A binder at this site has to cover a patch of hydrophobic side chains while also pairing with the acidic and basic residues interspersed beside it. The target was a ferrous iron transporter FeoA-like domain-containing protein from unclassified Gammaproteobacteria, and the binder was an antibody Fv. All structures and binding effects described here were computed, and none should be taken as an experimental result.

Target sequence: MTLAELKKDQKARIKKINLENPNMIRLMILGLVEDAEIGFISASLGGDPIEFDLYGSAISLRKSEAQEFQVEII

Starting design: VH: EVQLVESGGVVVQPGGSLRLSCAASGFIFRISGMSWVRQAPGKGLEWVSLILGGGDTSYYADSVKGRFTISRDNSKNSLYLQMSSLRAEDTALYYCASRSYTLRPGYYKVEQVWGKGTTVTVSS VL: DIQMTQSPSSLSASVGDRVTITCQASQVVDSFLNWYQQKPGKAPKLLIYDADTLETGVPSRFSGSGSGTDFTFTISSLQPEDIATYYCQQIKSTTRTFGPGTKVDIK

Computed backbone of the complex, before any changes:
């Protein structure tokens, strides 16, 4: 599943990142890397953007960005 | 260059305590998950512990849970393993390891990095 | 913890032989499985991640396959420098357990 599919009360671990998208480097610098644990906070109308908890900080991703992260529910 | 250097391994008595250190350089430490892996003499690899980049989330092998504490200081690029209630079976070469990231605009490199290890001997 | 087993525990083969090592997990780990090479006196080296993907700089004679609980590591043509112990490791769960290792020698 992808990070874009994360729902309320779910937390996930990042397993794989699509590095062919150069925008992902900026997100990785923020901490969205393999093994990072990330939680769902909220989604805007239409499910875009989506707000996530990363190490106690809120980070907002476009759905298209979140789709580039393969995750596992933990 | 990407490098991990362990230190602090010594001979210690059963029931004793010891803190291991791992100094990191050449990669973005704060975002990289860090692990300890040990290898008893003549034996296989045993995963010990993992701490995530934020430093608030850590995991332990059952064999060390409650006795060992992993921690990190991202301002010093340093990883630690506080060991207590040491037993003879904790005798091993202790490696630190990471999936390390070198990231900048238009460039990335991801690699698995291991130190040379530091030896802990638990003996009376 | 997820227990990992490997088969065989050791083997001897000739240069040029195809070598196959298997790894089995006690629970489903999907494709979250790594293979490592450890030469005597050295730190382990990652060869394969995600069960089948070669790490950068790893020779193409190494390969991995499998998913779920059963995994295979193959050296298509054994070379003298491949003398080592090979370990699988699952990274599905929070406890990243290794297999017991397979020692590969040249006869």
């Amino acid at each position: 599943m992808t990070l874009a599919e994360l729902k309320k009360d779910q937390k996930a671990r990042i397993k794989k990142i699509n590095l062919e998208n150069p925008n992902m480097i900026r997100l990785m610098i923020l901490g969205l890397v393999e093994d990072a644990e990330i939680g769902f906070i909220s989604a805007s109308l239409g499910g875009d953007p989506i707000e996530f908890d990363l190490y106690g900080s809120a980070i907002s991703l476009r759905k298209s960005e979140a789709q580039e992260f393969q995750v596992e529910i933990i | 260059e990407v490098q991990l250097v362990e230190s602090g391994g010594v001979v210690v008595q059963p029931g004793g305590s010891l803190r291991l250190s791992c100094a990191a350089s050449g990669f973005i430490f704060r975002i990289s998950g860090m692990s300890w892996v040990r290898q008893a003499p003549g034996k296989g690899l045993e995963w010990v512990s993992l701490i995530l980049g934020g430093g608030d989330t850590s995991y332990y092998a059952d064999s060390v849970k409650g006795r060992f504490t992993i921690s990190r200081d991202n301002s010093k690029n340093s990883l630690y393993l506080q060991m207590s209630s040491l037993r003879a079976e904790d005798t091993a070469l202790y490696y630190c390891a990471s999936r390390s990231y070198t990231l900048r605009p238009g460039y990335y490199k991801v690699e698995q990095v291991w130190g040379k290890g530091t030896t802990v001997t638990v003996s009376s | 913890d997820i227990q990992m087993t490997q088969s065989p525990s050791s083997l001897s083969a000739s240069v040029g032989d195809r070598v196959t090592i298997t790894c089995q997990a006690s629970q489903v780990v999907d494709s979250f499985l790594n293979w490592y090479q450890q030469k005597p006196g050295k730190a382990p080296k990652l060869l394969i991640y995600d069960a089948d993907t070669l790490e950068t700089g790893v020779p193409s004679r190494f390969s991995g396959s499998g998913s779920g609980t059963d995994f295979t590591f193959t050296i298509s043509s054994l070379q003298p420098e491949d003398i080592a112990t090979y370990y699988c490791q699952q990274i599905k769960s929070t406890t990243r357990t290794f297999g017991p290792g397979t020692k590969v020698d040249i006869k």

Binder residues are marked HC (heavy chain) or LC (light chain), and unmarked numbered residues belong to the target. Numbering is sequential along each chain and follows no antibody scheme. At the start, CDR-H1 and CDR-H3 covered the hydrophobic patch, including Leu19, Ile25, Met28 and Ile29, while the LC faced Lys15, Asp35 and Glu72. Each step was made on the best design so far.

## Step 1: HC 110 and LC 32

HC Val110→Arg + LC Phe32→Tyr was predicted to strengthen binding and was carried forward. The valine had made no lasting contact, whereas the arginine formed a salt bridge with Glu34, replacing the one from HC Arg99. The tyrosine kept an aromatic ring against Lys15 and Glu72 and added a hydrogen bond to Glu72. Both mutations supplied a partner for a carboxylate, so either could have helped.

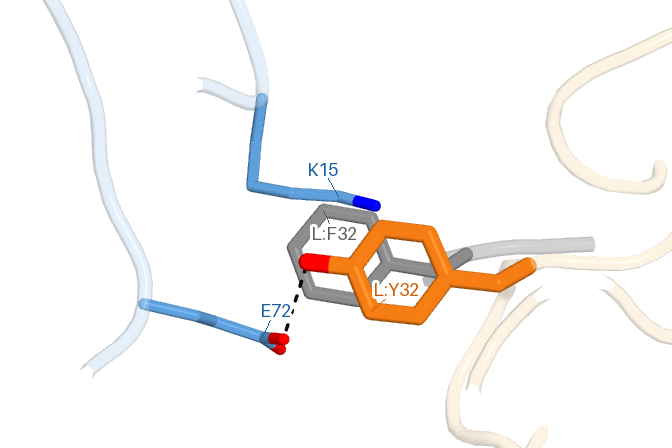
LC Phe32→Tyr beside Lys15 and Glu72, with the old side chain in gray, the new one in orange and target residues in blue. In every panel, a dashed line is a polar contact in that particular model; the text goes by what most predictions agree on, which may be fewer bonds.

## Step 2: LC 94

LC Thr94→Val left predicted binding about the same and was not kept. The threonine had no stable contact, and the similarly sized valine only grazed Arg13 and Glu37. A small nonpolar group probably had little to offer these charged residues.

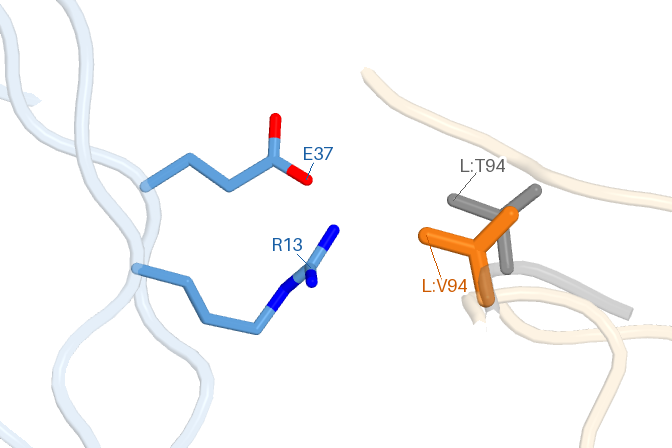
LC Thr94→Val near Arg13 and Glu37.

## Step 3: HC 31

With HC Ile31→His, predicted binding was weaker, so the isoleucine stayed. It had rested against Gly31 and Val33, while histidine reached only Gly31. CDR-H2 gained contacts with Asp35, but hydrogen bonds from HC Arg30, HC Tyr59 and HC Tyr101 were lost. A polar ring may fit this nonpolar surface less well than a branched hydrocarbon.

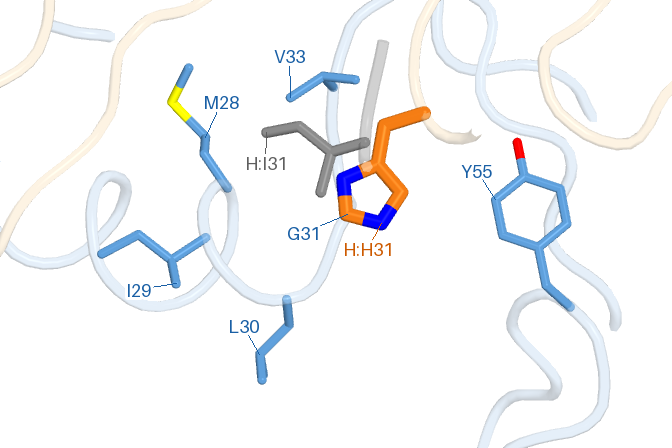
HC Ile31→His with Met28, Ile29, Gly31 and Val33 among the surrounding target residues.

## Step 4: HC 110 and LC 32

HC Arg110→Tyr + LC Tyr32→Gly scored below the best design so far and was dropped. The mutations removed both the charge that paired with Glu34 and the ring that met Lys15 and Glu72. Either loss could explain the result, but the complex could not be modelled reliably, leaving the new contacts unknown.

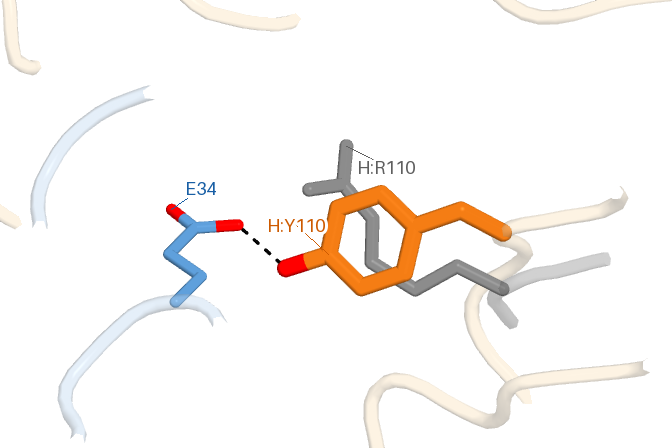
HC Arg110→Tyr shown with Glu34.

## Step 5: HC 53

HC Gly53→Glu was predicted to weaken binding and was discarded. The glycine had only brushed Tyr55. The glutamate lay against Val33, and the binder shifted: HC Ile31 moved from Gly31 and Val33 to Ile25 and Ile29, and HC Leu52 from Glu37 to Asp35. The added bulk, or a negative charge near an already acidic stretch, may have been unfavorable.

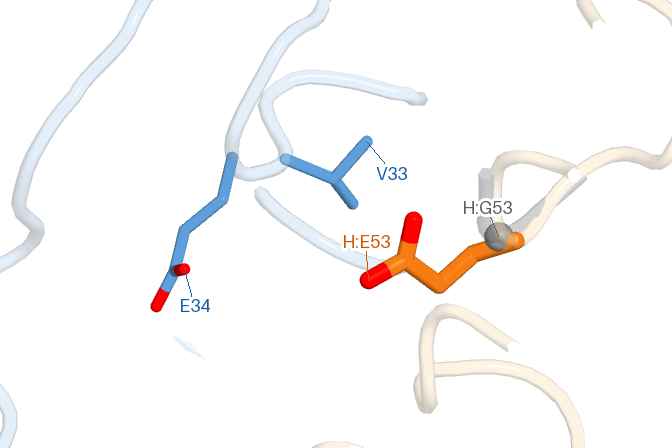
HC Gly53→Glu near Val33 and Glu34, with the old binder superimposed on the new pose.

## Step 6: HC 53 and HC 59

Predicted binding was far weaker after HC Gly53→Asp + HC Tyr59→Arg, and neither mutation was kept. The pair put an acid where glycine had sat near Tyr55 and removed the tyrosine that hydrogen-bonded to Glu37. Arginine can pair with glutamate in principle, but no trustworthy arrangement of the complex emerged, and the two effects could not be separated.

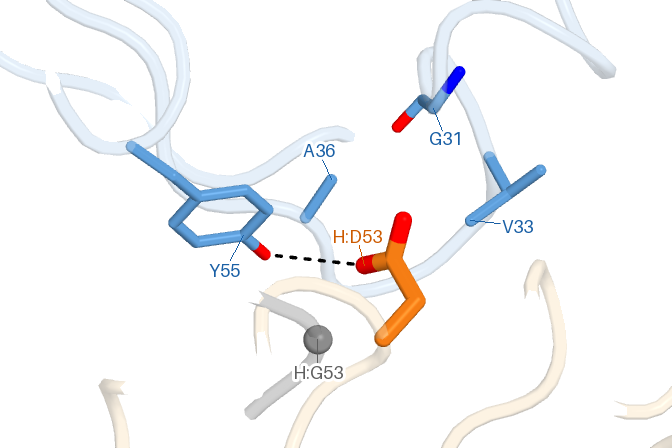
HC Gly53→Asp shown with Gly31, Val33, Ala36 and Tyr55.

## Step 7: HC 30

HC Arg30→Asn was predicted to be tolerated, with no clear gain, so the arginine remained. Its hydrogen bond to the Ile29 backbone disappeared, and asparagine found no steady partner. The binder settled differently, with HC Ile31 leaving Gly31 and Val33 for Ile25, Met28 and Ile29. The hydrogen bond thus seemed dispensable, perhaps because the new packing compensated.

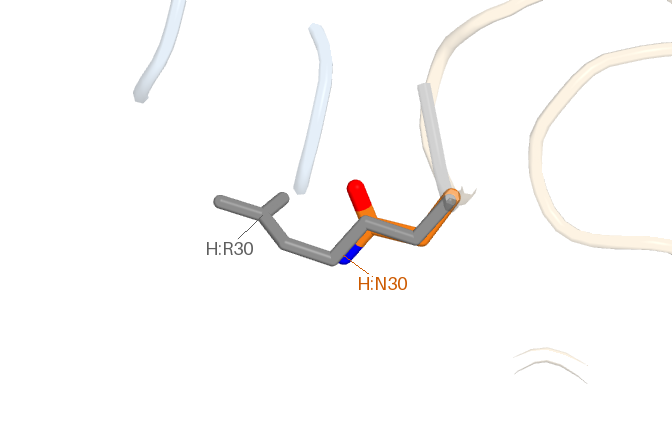
HC Arg30→Asn, with the old binder overlaid on the new pose and no target residue near enough to draw.

## Step 8: HC 53 and HC 110

HC Gly53→Phe + HC Arg110→Asn scored far below the best design so far and was rejected. A large ring replaced the glycine near Tyr55, and a short neutral amide replaced the salt-bridge partner of Glu34. Crowding and lost charge pairing were both plausible causes, although the binder's placement was too uncertain to show either.

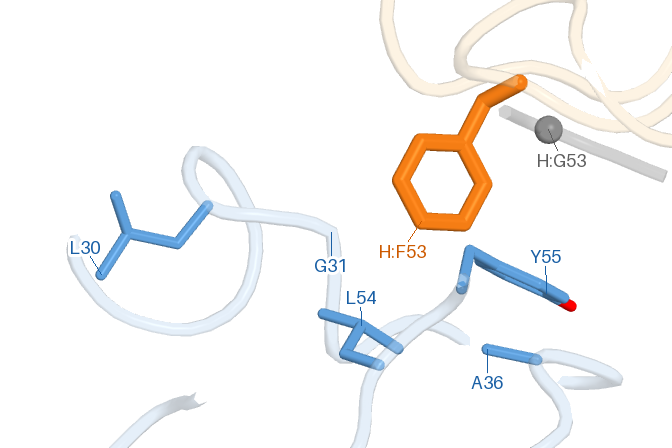
HC Gly53→Phe shown with Leu30, Gly31, Ala36, Leu54 and Tyr55.

## Step 9: HC 33 and LC 92

HC Gly33→Asn + LC Lys92→Tyr was predicted to be advantageous and became the best design so far. Asparagine hydrogen-bonded to the Glu34 backbone, where glycine had made no lasting contact. The lysine had formed a salt bridge with Glu72 and a backbone hydrogen bond to Arg13. The tyrosine instead leaned on Glu72 and hydrogen-bonded to it, while its backbone bonded to Lys15.

The binder also shifted, bringing HC Ile31 onto Met28 and Ile29, and HC Arg30 exchanged its hydrogen bond to Ile29 for packing. The gain could not be assigned to one mutation.

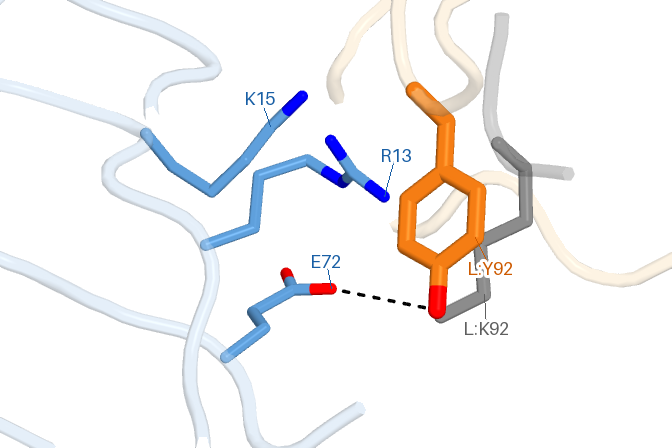
LC Lys92→Tyr beside Arg13, Lys15 and Glu72.

## Step 10: HC 33 and HC 108

HC Asn33→His + HC Tyr108→Val gave weaker predicted binding and was set aside. Histidine preserved the bond to the Glu34 backbone and also touched Asp35. The tyrosine had covered Leu19, Pro22 and Ile25, whereas valine met Ile25 and Met28 in an altered pose that also took HC Tyr101 off Leu19. Uncovering Leu19 may have been costly, though the larger histidine could also have contributed.

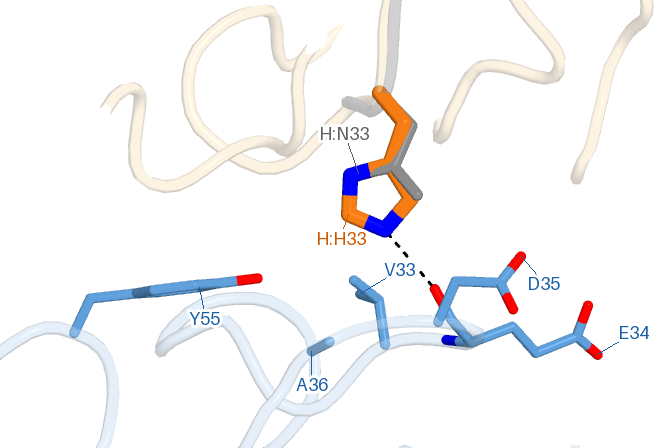
HC Asn33→His near Val33, Glu34 and Asp35, with the old binder aligned to the new pose.

## Step 11: HC 33 and HC 52

HC Asn33→Arg + HC Leu52→Val was predicted to be damaging and was not adopted. Arginine traded the bond to the Glu34 backbone for a salt bridge with Asp35 and a hydrogen bond to its backbone. The leucine had contacted Asp35, while valine met Tyr55. As the binder moved, LC Asp50 lost its salt bridge with Lys16 and LC Ile91 its backbone bond to Lys15. These losses may have outweighed the local gains.

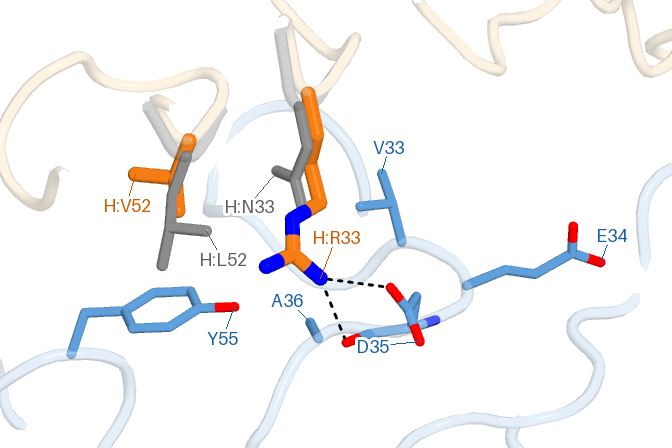
HC Asn33→Arg + HC Leu52→Val near Glu34, Asp35 and Tyr55, with the old binder superimposed on the new pose.

## Step 12: HC 30

HC Arg30→Ile scored above the best design so far and replaced it. Both side chains lay against Ile29, so the contacts alone did not explain the gain. Since the arginine had already lost its hydrogen bond, a compact hydrophobic residue may simply have been the better neighbor for Ile29.

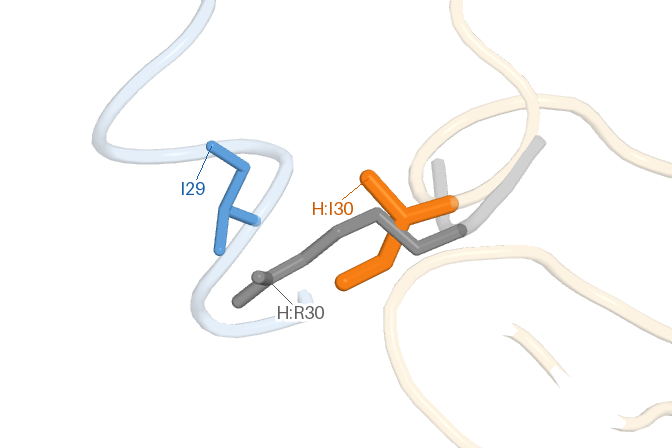
HC Arg30→Ile next to Ile29.

## Step 13: HC 59

Predicted binding weakened with HC Tyr59→Gly, and the tyrosine was retained. By this stage its ring only skimmed Arg13, Asp35 and Glu37. Glycine made no stable contact, although HC Thr57 gained a hydrogen bond to Tyr55. Such light contacts hardly accounted for the decline; the tyrosine may also have supported the shape of CDR-H2.

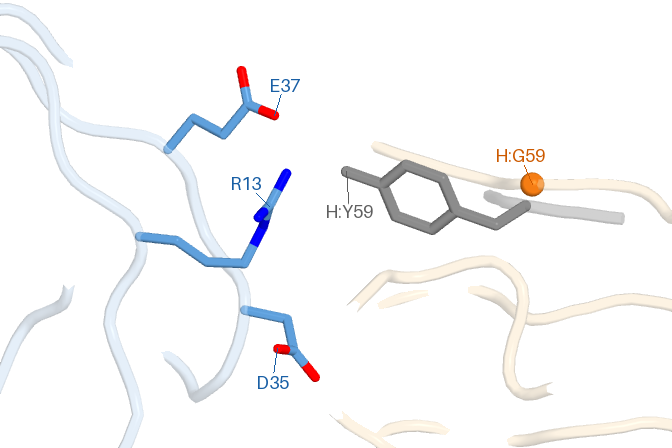
HC Tyr59→Gly near Arg13, Asp35 and Glu37.

## Step 14: HC 33 and LC 92

HC Asn33→Gly + LC Tyr92→Lys, which restored both starting residues, was predicted to weaken binding and was dropped. The bond to the Glu34 backbone vanished, and HC Ile30 lost contact with Ile29. Lysine kept the tyrosine's contacts with Lys15 and Glu72 and added a salt bridge to Glu72, apparently without making up the difference. This agreed with step 9 but again tested the positions together.

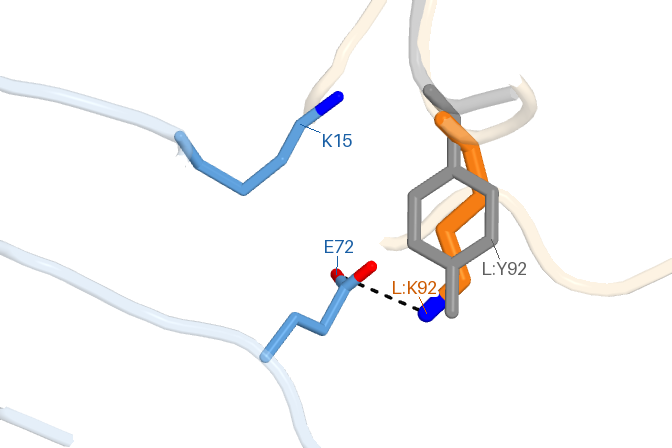
LC Tyr92→Lys beside Lys15 and Glu72.

## Step 15: HC 108

HC Tyr108→Leu gave stronger predicted binding and was kept. Leucine gave up the tyrosine's contact with Pro22, stayed against Leu19 and Ile25, and gained a backbone-to-backbone hydrogen bond with Leu19. It may have been small enough to let the loop approach, yet long enough to reach Leu19, which valine had not done in step 10.

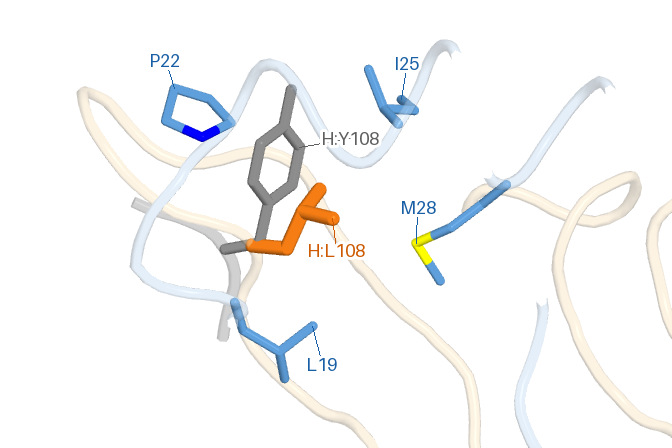
HC Tyr108→Leu among Leu19, Pro22, Ile25 and Met28.

## The resulting design

The best design overall came from step 15 and scored far above the start. It carried HC Arg30→Ile + HC Gly33→Asn + HC Tyr108→Leu + HC Val110→Arg + LC Phe32→Tyr + LC Lys92→Tyr, and its interface was predicted with confidence.

Final sequence: VH: EVQLVESGGVVVQPGGSLRLSCAASGFIFIISNMSWVRQAPGKGLEWVSLILGGGDTSYYADSVKGRFTISRDNSKNSLYLQMSSLRAEDTALYYCASRSYTLRPGYLKREQVWGKGTTVTVSS VL: DIQMTQSPSSLSASVGDRVTITCQASQVVDSYLNWYQQKPGKAPKLLIYDADTLETGVPSRFSGSGSGTDFTFTISSLQPEDIATYYCQQIYSTTRTFGPGTKVDIK

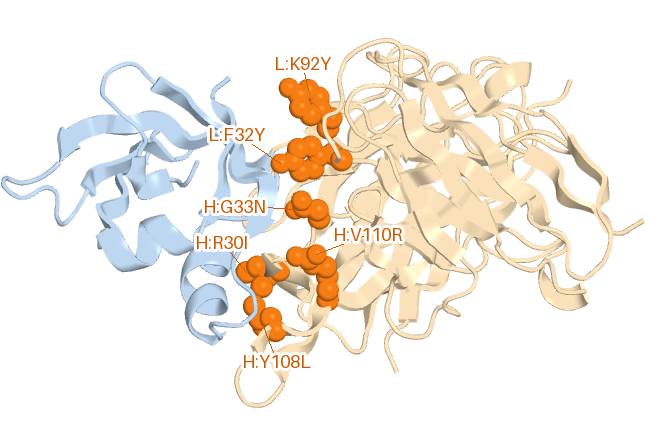
The final complex, with the target in pale blue, the binder in pale orange and side chains that differ from the start as orange spheres.

## What the predictions favored

On the hydrophobic patch, the predictions favored branched nonpolar side chains: HC Ile30 and HC Ile31 around Met28 and Ile29, and HC Leu108 against Leu19 and Ile25. The unchanged HC Tyr101 covered Leu19 and Met28.

On the charged surface, they favored HC Arg110 pairing with Glu34, HC Asn33 bonding to its backbone, and LC Tyr32 and LC Tyr92 near Lys15 and Glu72, although these were only tested in pairs. Salt bridges from LC Asp50 to Lys16 and from LC Arg96 to Asp35 added to the modelled interface.

The predictions argued against histidine at HC 31, glycine at HC 59, and replacing HC Gly53, where only glutamate was tested alone. They also disfavored new salt bridges that came at the cost of existing backbone hydrogen bonds and neighboring contacts.